# Mutating a minibinder against a bacterial transglycosylase

The starting design was a 93-residue minibinder that laid its second and third helices against a largely helical patch near the N-terminus of a bacterial transglycosylase.

Target sequence: MLSTTAFAALALQCAASVHPDTAHEVARVESGFNPYAIAEIIPKVERKPGDKGVVSYFPKTKEAALQIVNQIESRNHRYSVGLMQITSTNFANFNTTAEKMFDPCENLKVSEQILVDCYKRGGDILRGLSCYYSGNPETGTKPESDFNNTSYIQRIGFNPPDNKKTGWFLQLKMQSERRM

Starting binder: DRRRRRRRRRRAKLIEAKIRALLAAKELVRRFGDEVDEEKTERMQSYVSFSLRILREEEVSSDPDEVETLLSVLFKRIAKEFAELSSSSSSSR

Co-folded model of the target and the binder:
């Protein structure tokens, strides 16, 4: 798992178009700063009653991570990998691979592109984050039973600005005061 | 005990020097950036403010090599942005 200082350096180097507080909170929620995190997405038709739709893996090495990816691909399932949880269906559009996405800097570069596109489409940071999560600018505010009835936006701790300046580099506000 | 106290004081002096360098960089960004591109200036100020917060919050637990890497990346980014501002200012009159 990356330290806060190591993450900060990577974010400034590899995803500078995203406000560093936003990048930090997305990484925390998506992977807990783990560059080898893998989330396998189970198709609804294959789920048993009571099963979760996502299976998480936390291999210790890149080699182990790639073995898990090969197994998931043999099942023809989608998956999300690495620091910012880049989903396999995005690999072609962003000219990348699972192996590259286990590199924290490459993962951040692709994440930056997706967040930028989502921000432009959504028109504000909340809709942009929802778009990043699901491709839908509204889904990120809806409670999810797999996450104790919390929404993606709640897990990030976004608190909508009252009358703060708008623009590309809008700072994420926390729902409550806390220190890192 | 004496060596541990001396190491702690050396670390504190290094962090303070880095904070002072970042504050100077923030002032430089404010002085030159406002003349050319407000959005780029705000972004650079955000980089400095974020780095200052990390260094202040992580001062006792931070790996010195990771701190040096963060500062190197930050100053490299600021230097690149200033080079672009100087070039744009001279050509865009």
């Amino acid at each position: 798992m990356l330290s806060t200082t190591a993450f900060a350096a990577l974010a400034l180097q590899c995803a500078a178009s995203v406000h560093p507080d936003t990048a930090h909170e997305v990484a925390r929620v998506e992977s807990g700063f783990n560059p080898y995190a893998i989330a396998e997405i189970i198709p609804k038709v294959e789920r048993k009653p009571g099963d979760k739709g996502v299976v998480s893996y936390f291999p210790k090495t890149k080699e182990a991570a790639l073995q898990i990816v090969n197994q998931i691909e043999s099942r023809n399932h989608r998956y999300s990998v690495g620091l910012m949880q880049i989903t396999s269906t995005n690999f072609a559009n962003f000219n990348t691979t699972a192996e590259k996405m286990f590199d924290p800097c490459e993962n951040l570069k692709v994440s930056e592109q997706i967040l930028v596109d989502c921000y432009k489409r959504g028109g504000d940071i909340l809709r942009g984050l929802s778009c990043y999560y699901s491709g839908n600018p509204e889904t990120g505010t809806k409670p999810e039973s797999d996450f104790n009835n919390t929404s993606y936006i709640q897990r990030i701790g976004f608190n909508p600005p009252d009358n703060k300046k708008t623009g590309w580099f809008l700072q994420l506000k926390m729902q409550s005061e806390r220190r890192m | 005990d004496r060596r541990r106290r001396r190491r702690r004081r050396r670390r504190a002096k290094l962090i303070e020097a880095k904070i002072r360098a970042l504050l100077a960089a923030k002032e430089l960004v404010r002085r030159f950036g406002d003349e050319v591109d407000e959005e780029k200036t705000e972004r650079m100020q955000s980089y400095v403010s974020f780095s200052l917060r990390i260094l202040r919050e992580e001062e006792v637990s931070s790996d010195p090599d990771e701190v040096e890497t963060l500062l190197s990346v930050l100053f490299k980014r600021i230097a690149k942005e200033f080079a672009e501002l100087s070039s744009s200012s001279s050509s865009s009159r």

All structures and binding effects here were inferred by computation, not observed in experiments.

From binder helix 2, Tyr47 rested on the target's Leu12 and Ala16, Phe50 on Ala8, Pro20 and Asp21, and Ile54 on Thr4 and Thr5, while Arg53 formed a salt bridge with Asp21. From helix 3, Leu70, Val73 and Leu74 covered target residues between Thr5 and Gln13. Binder Glu66 hydrogen-bonded to target Ser3, and binder Arg77 to the backbone of target Leu12.

## R53Y

The predicted outcome of R53Y was a large loss of binding. The variant could not be placed confidently on the target. Tyrosine lacks arginine's positive charge, so losing the salt bridge to target Asp21 was the likely cause.

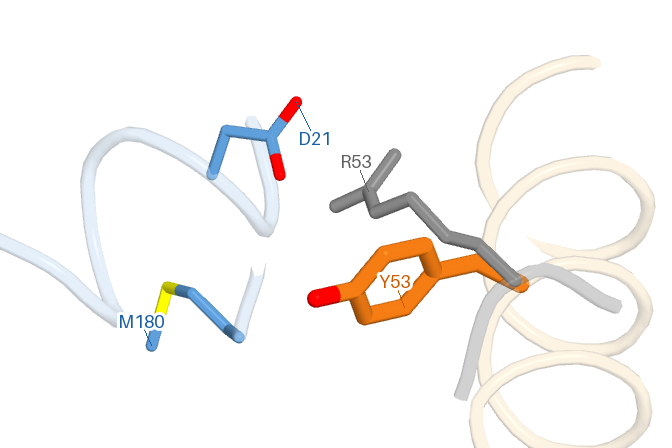
R53Y laid onto the earlier pose near target Asp21 and Met180, with the old side chain gray, the new one orange and target residues blue. Throughout, dashed lines are the polar contacts of just the one model drawn; the text goes by what most predictions agree on, which may be fewer bonds.

## S46M, E57L, E66Q and V67Q

The variant with S46M, E57L, E66Q and V67Q was predicted to have much lower affinity. No reliable pose emerged. Methionine may have crowded target His19 and Pro20, or glutamine may have been a poorer partner than glutamate for target Ser3, but the four mutations could not be separated.

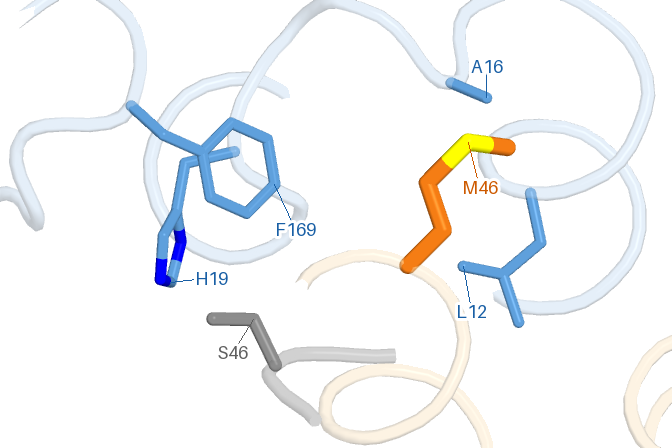
S46M overlaid on the earlier pose, with target Leu12, Ala16, His19 and Phe169.

## F50Y

F50Y made the binder stickier toward the target in the model. The ring stayed on target Ala8 and Pro20 but traded Asp21 for His24, with which it both packed and hydrogen-bonded. The added hydroxyl probably suited this polar edge of a nonpolar patch. Binder Ser46 also gained a hydrogen bond to target His19. This variant became the parent sequence.

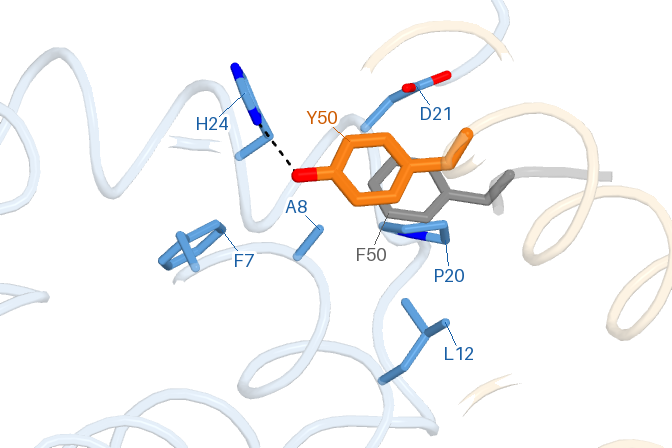
F50Y among target Ala8, Pro20, Asp21 and His24.

## E59D

With E59D, the complex was predicted to hold about as before. Neither acid made steady target contact from this binder loop, and the mutation was not kept.

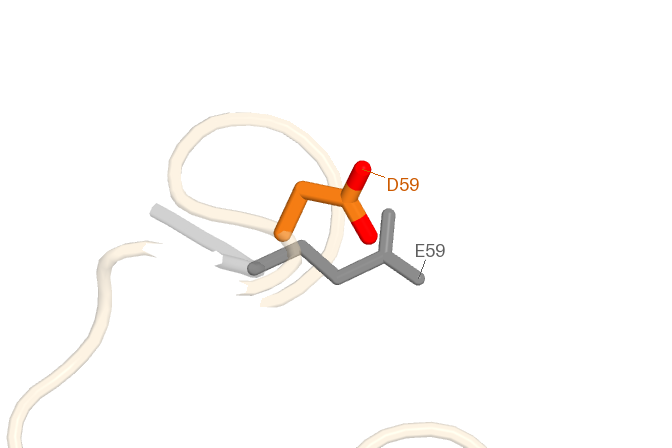
E59D, with no target residue close enough to draw.

## E42Q

E42Q left the computed interaction essentially undisturbed. Neither side chain engaged the target from this helix 2 position. Elsewhere, binder Ser62 gained a hydrogen bond to target Thr5, while binder Tyr47 came off target Ala16. The parent sequence was retained.

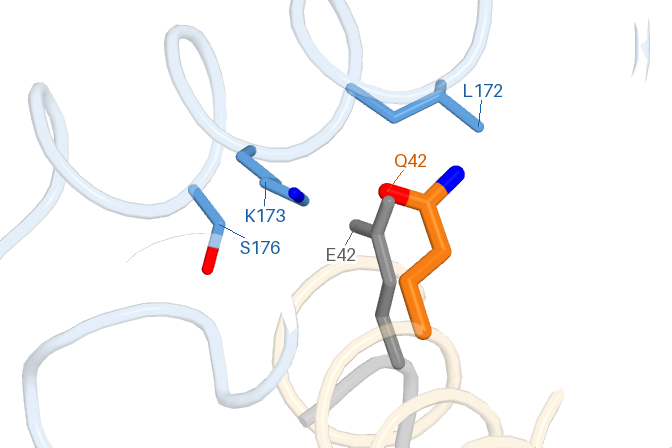
E42Q with target Leu172, Lys173 and Ser176.

## L52I and E59D

The outcome of L52I with E59D was a predicted gain in binding. Neither position held a steady target contact, but binder Arg53 gained a hydrogen bond to target His24 and a salt bridge to Glu25. Since E59D alone had been neutral, the benefit probably came from L52I or the pairing, perhaps through a small adjustment of helix 2. Both mutations entered the parent sequence.

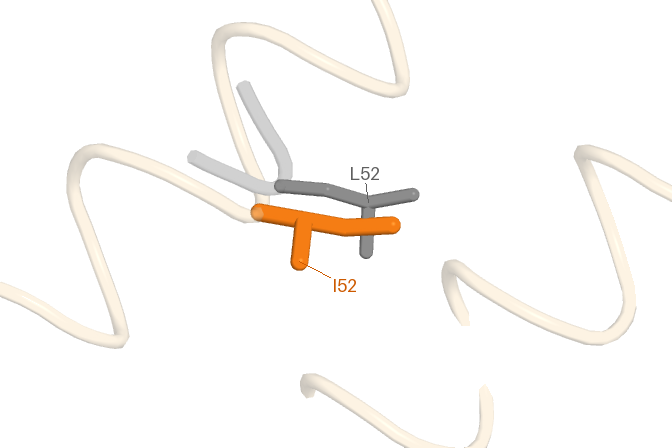
L52I, with no target residue near enough to show.

## S46A, Y47K, E57S and T69Q

Combining S46A, Y47K, E57S and T69Q enhanced the predicted affinity. Binder Lys47 kept the tyrosine's packing on target Leu12 and Pro20 and its hydrogen bond to the Ala16 backbone, and added packing on Ala16. Lysine's long hydrocarbon stem can cover nonpolar surface while its tip donates a hydrogen bond. Binder Ala46 still touched target His19 but gave up serine's hydrogen bond and Pro20 contact. Ser57 stayed clear of the target, and Gln69 only grazed it.

The pose shifted, bringing binder Ser61 onto target Thr5 with a backbone hydrogen bond. Binder Arg53 lost its links to target His24 and Glu25, and Glu58 its bond to target Thr4. No single mutation could be credited, and all four were carried forward.

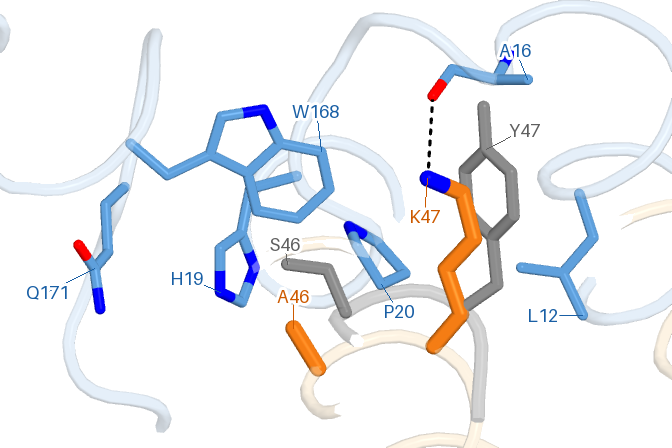
Y47K and S46A beside target Leu12, Ala16, His19 and Pro20.

## D59N

D59N left the binder no more or less sticky in the prediction. The aspartate had only brushed target Thr4 and Thr5, and asparagine made no lasting contact. In a shifted pose, binder Ser61 left Thr5, while Glu66 packed there and Glu58 bonded to Thr4, apparently an even exchange. The mutation was not adopted.

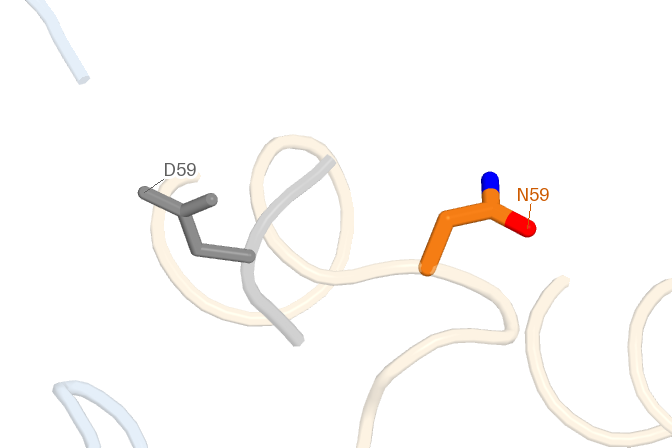
D59N, with the old binder laid onto the new pose and no target residue within drawing range.

## Y50L and S57A

Owing to Y50L and S57A, the modelled complex weakened sharply. Its pose became uncertain. Binder Ser57 had made no steady contact, so suspicion fell on Leu50, which lacked both the ring that had covered target Ala8 and Pro20 and the hydroxyl for His24. Both mutations were dropped.

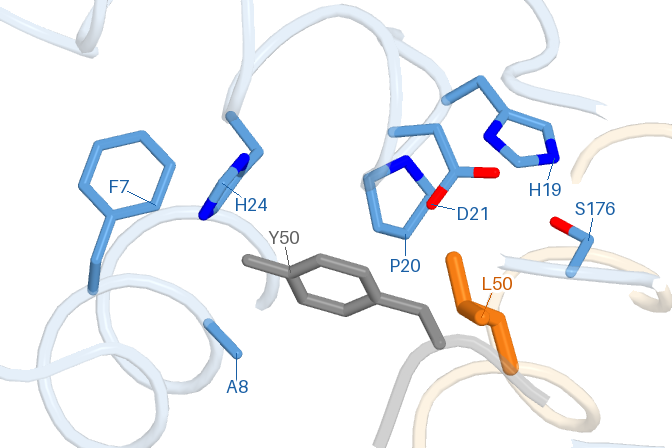
Y50L with target Ala8, Pro20 and His24.

## R43E, E66I, L70V and L74F

With R43E, E66I, L70V and L74F, the predicted interaction was severely undermined. There was no dependable pose to inspect. Binder Arg43 had not engaged the target, but the other three had. Isoleucine could not reproduce the side-chain hydrogen bond to target Ser3, valine offered less reach toward Thr5, Ala8 and Ala9, and phenylalanine added bulk beside Leu12. Any of these may have contributed.

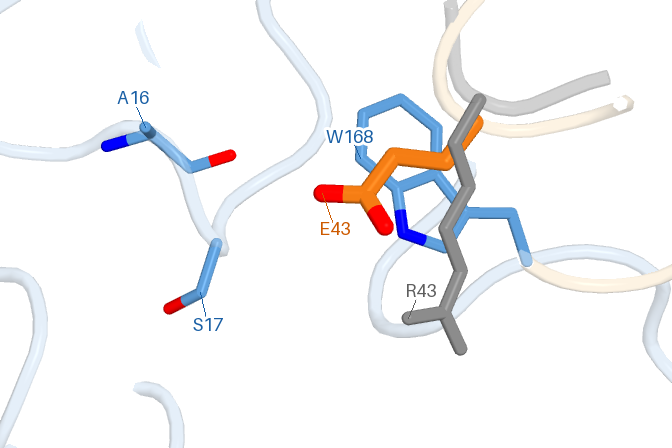
R43E placed on the earlier pose near target Ala16, Ser17 and Trp168.

## I54A and V73F

The computed outcome of I54A with V73F was a large loss of binding. Binder Ala54 gained a backbone hydrogen bond to target Thr4 but no longer reached Thr5 or Ala8. Binder Phe73 kept target Leu12 and Gln13 but lost Ala9. Binder Lys47 also left target Ala16, and Leu74 left Leu12. Shrinking one side chain while enlarging another seemed to spoil the fit.

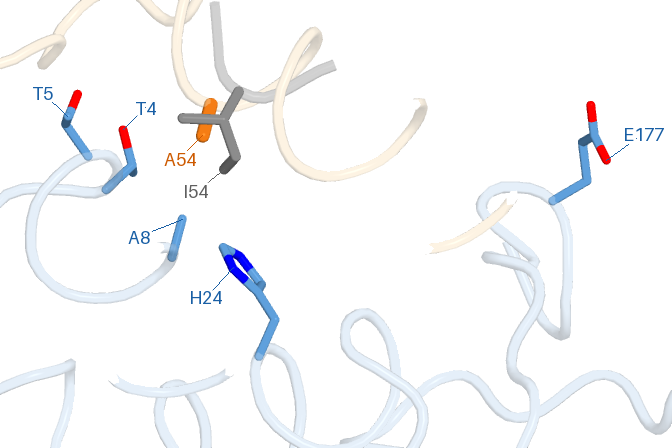
I54A near target Thr4, Thr5 and Ala8.

## K47V and L70I

The K47V and L70I variant was expected to reduce affinity greatly. Binder Val47, short and nonpolar, kept only target Leu12, losing Pro20, Ala16 and the backbone hydrogen bond. Binder Ile70 exchanged target Ala8 for Ala6, and Ser61 left Thr5. A renewed bond from binder Arg77 to the target Leu12 backbone evidently did not compensate.

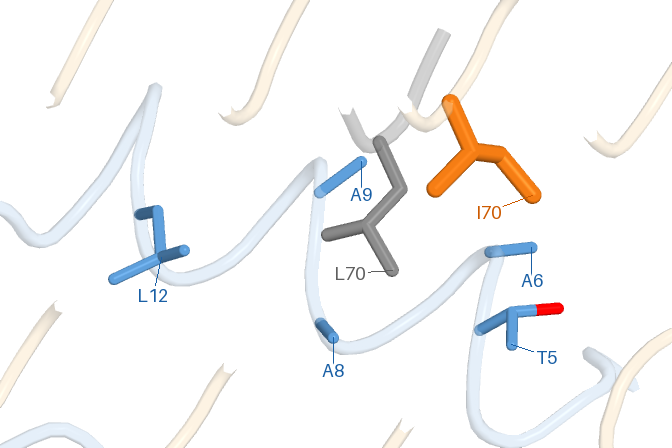
L70I against target Thr5, Ala6, Ala8 and Ala9.

## E39S, K47H, S61K and Q69L

Together, E39S, K47H, S61K and Q69L made the modelled binder less sticky. Binder His47 kept lysine's partners and added target Ala11 and a hydrogen bond to the Val18 backbone, while binder Arg43 reached target Ser17. Ser39 and Leu69 made no steady contact. However, the pose shifted: Lys61 did not hold target Thr5, and binder Ile54, Val73 and Leu74 lost target Ala8, Ala9 and Leu12, respectively. That thinner packing may have outweighed the gains, and the parent sequence stood.

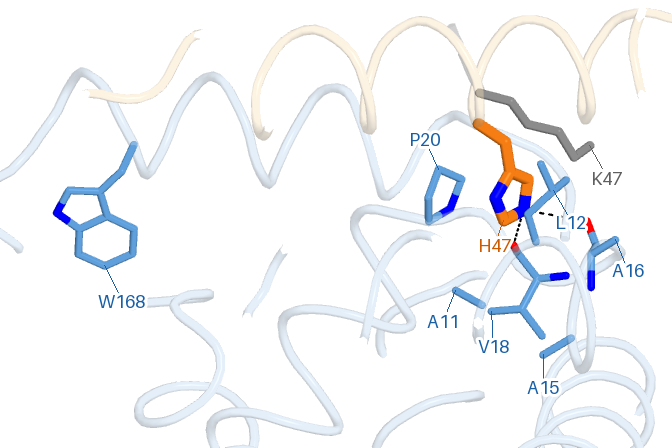
K47H with target Ala11, Leu12, Ala16, Val18 and Pro20.

## Y50L and V73N

Y50L with V73N weakened the predicted complex drastically. No convincing pose was found. Besides removing the tyrosine, the pair put a polar amide where binder Val73 had covered target Ala9, Leu12 and Gln13, probably a poor match for that mostly nonpolar surface.

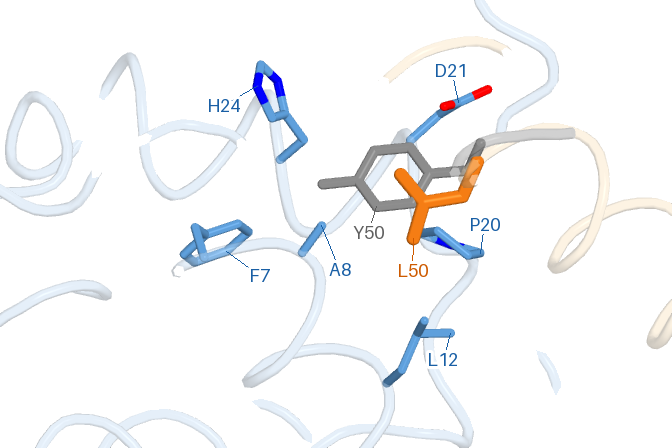
Y50L among target Ala8, Leu12, Pro20 and His24.

## E42R, Y50L, D59S and E66Q

With E42R, Y50L, D59S and E66Q, the computed interaction was badly undermined. The binder again had no reliable placement. Its positions 42 and 59 had been marginal, whereas Tyr50 and Glu66 had hydrogen-bonded to target His24 and Ser3. Every variant containing Y50L fared much worse, although it was never tested alone.

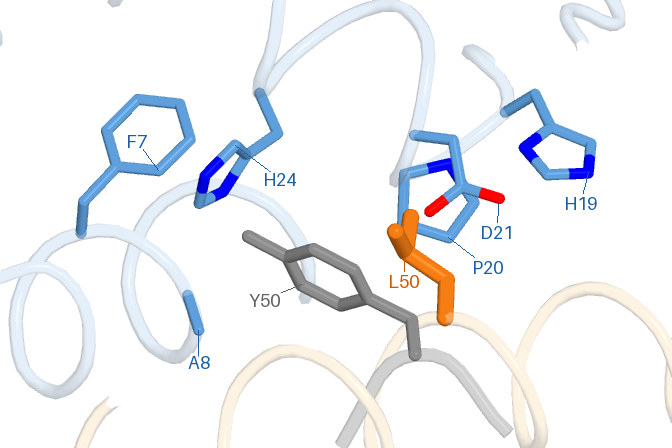
Y50L superimposed on the earlier pose near target Ala8, Pro20 and His24.

## L74A

The predicted outcome of L74A was no real change in binding. Alanine only skimmed target Leu12, where leucine had packed, but binder Arg77 regained its hydrogen bond to that residue's backbone, possibly offsetting the loss. The parent sequence kept Leu74.

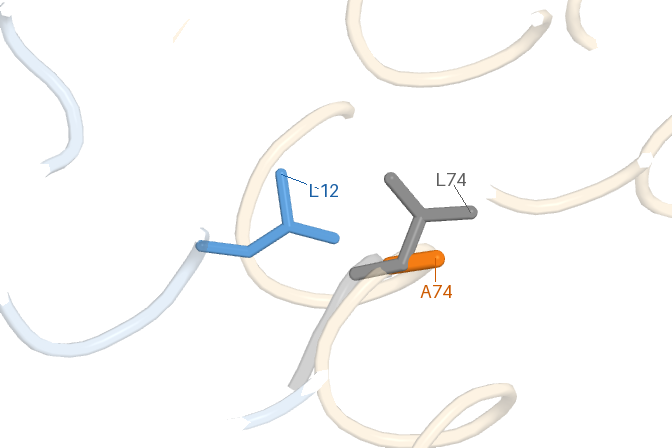
L74A beside target Leu12.

## What the predictions favored

The best design carried S46A, Y47K, F50Y, L52I, E57S, E59D and T69Q. It was predicted to bind far better than the start, with a confidently modelled interface.

Final binder: DRRRRRRRRRRAKLIEAKIRALLAAKELVRRFGDEVDEEKTERMQAKVSYSIRILRSEDVSSDPDEVEQLLSVLFKRIAKEFAELSSSSSSSR

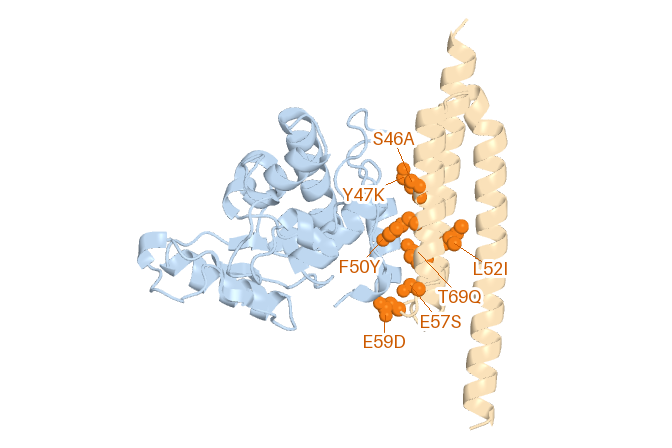
The final complex, with the target pale blue, the binder pale orange and the mutated side chains as orange spheres.

The predictions favored close nonpolar packing ringed by polar contacts. The clearest preferences, from single mutations, were tyrosine at binder position 50, covering target Ala8 and Pro20 while bonding to His24, and arginine at 53, opposite target Asp21.

Combined mutations suggested medium-sized aliphatic side chains, binder Ile54, Leu70 and Val73, over the target stretch from Thr4 to Gln13. They also pointed to a long hydrogen-bond donor at binder position 47 for the target Ala16 backbone, and to Glu66 for target Ser3. Binder positions 42, 59 and 74 tolerated the single mutations tried.

The changes to avoid were tyrosine at binder position 53 and, less certainly because they came in groups, leucine at 50, valine at 47, alanine at 54, bulky or polar residues at 73, and replacement of Glu66 or Leu70.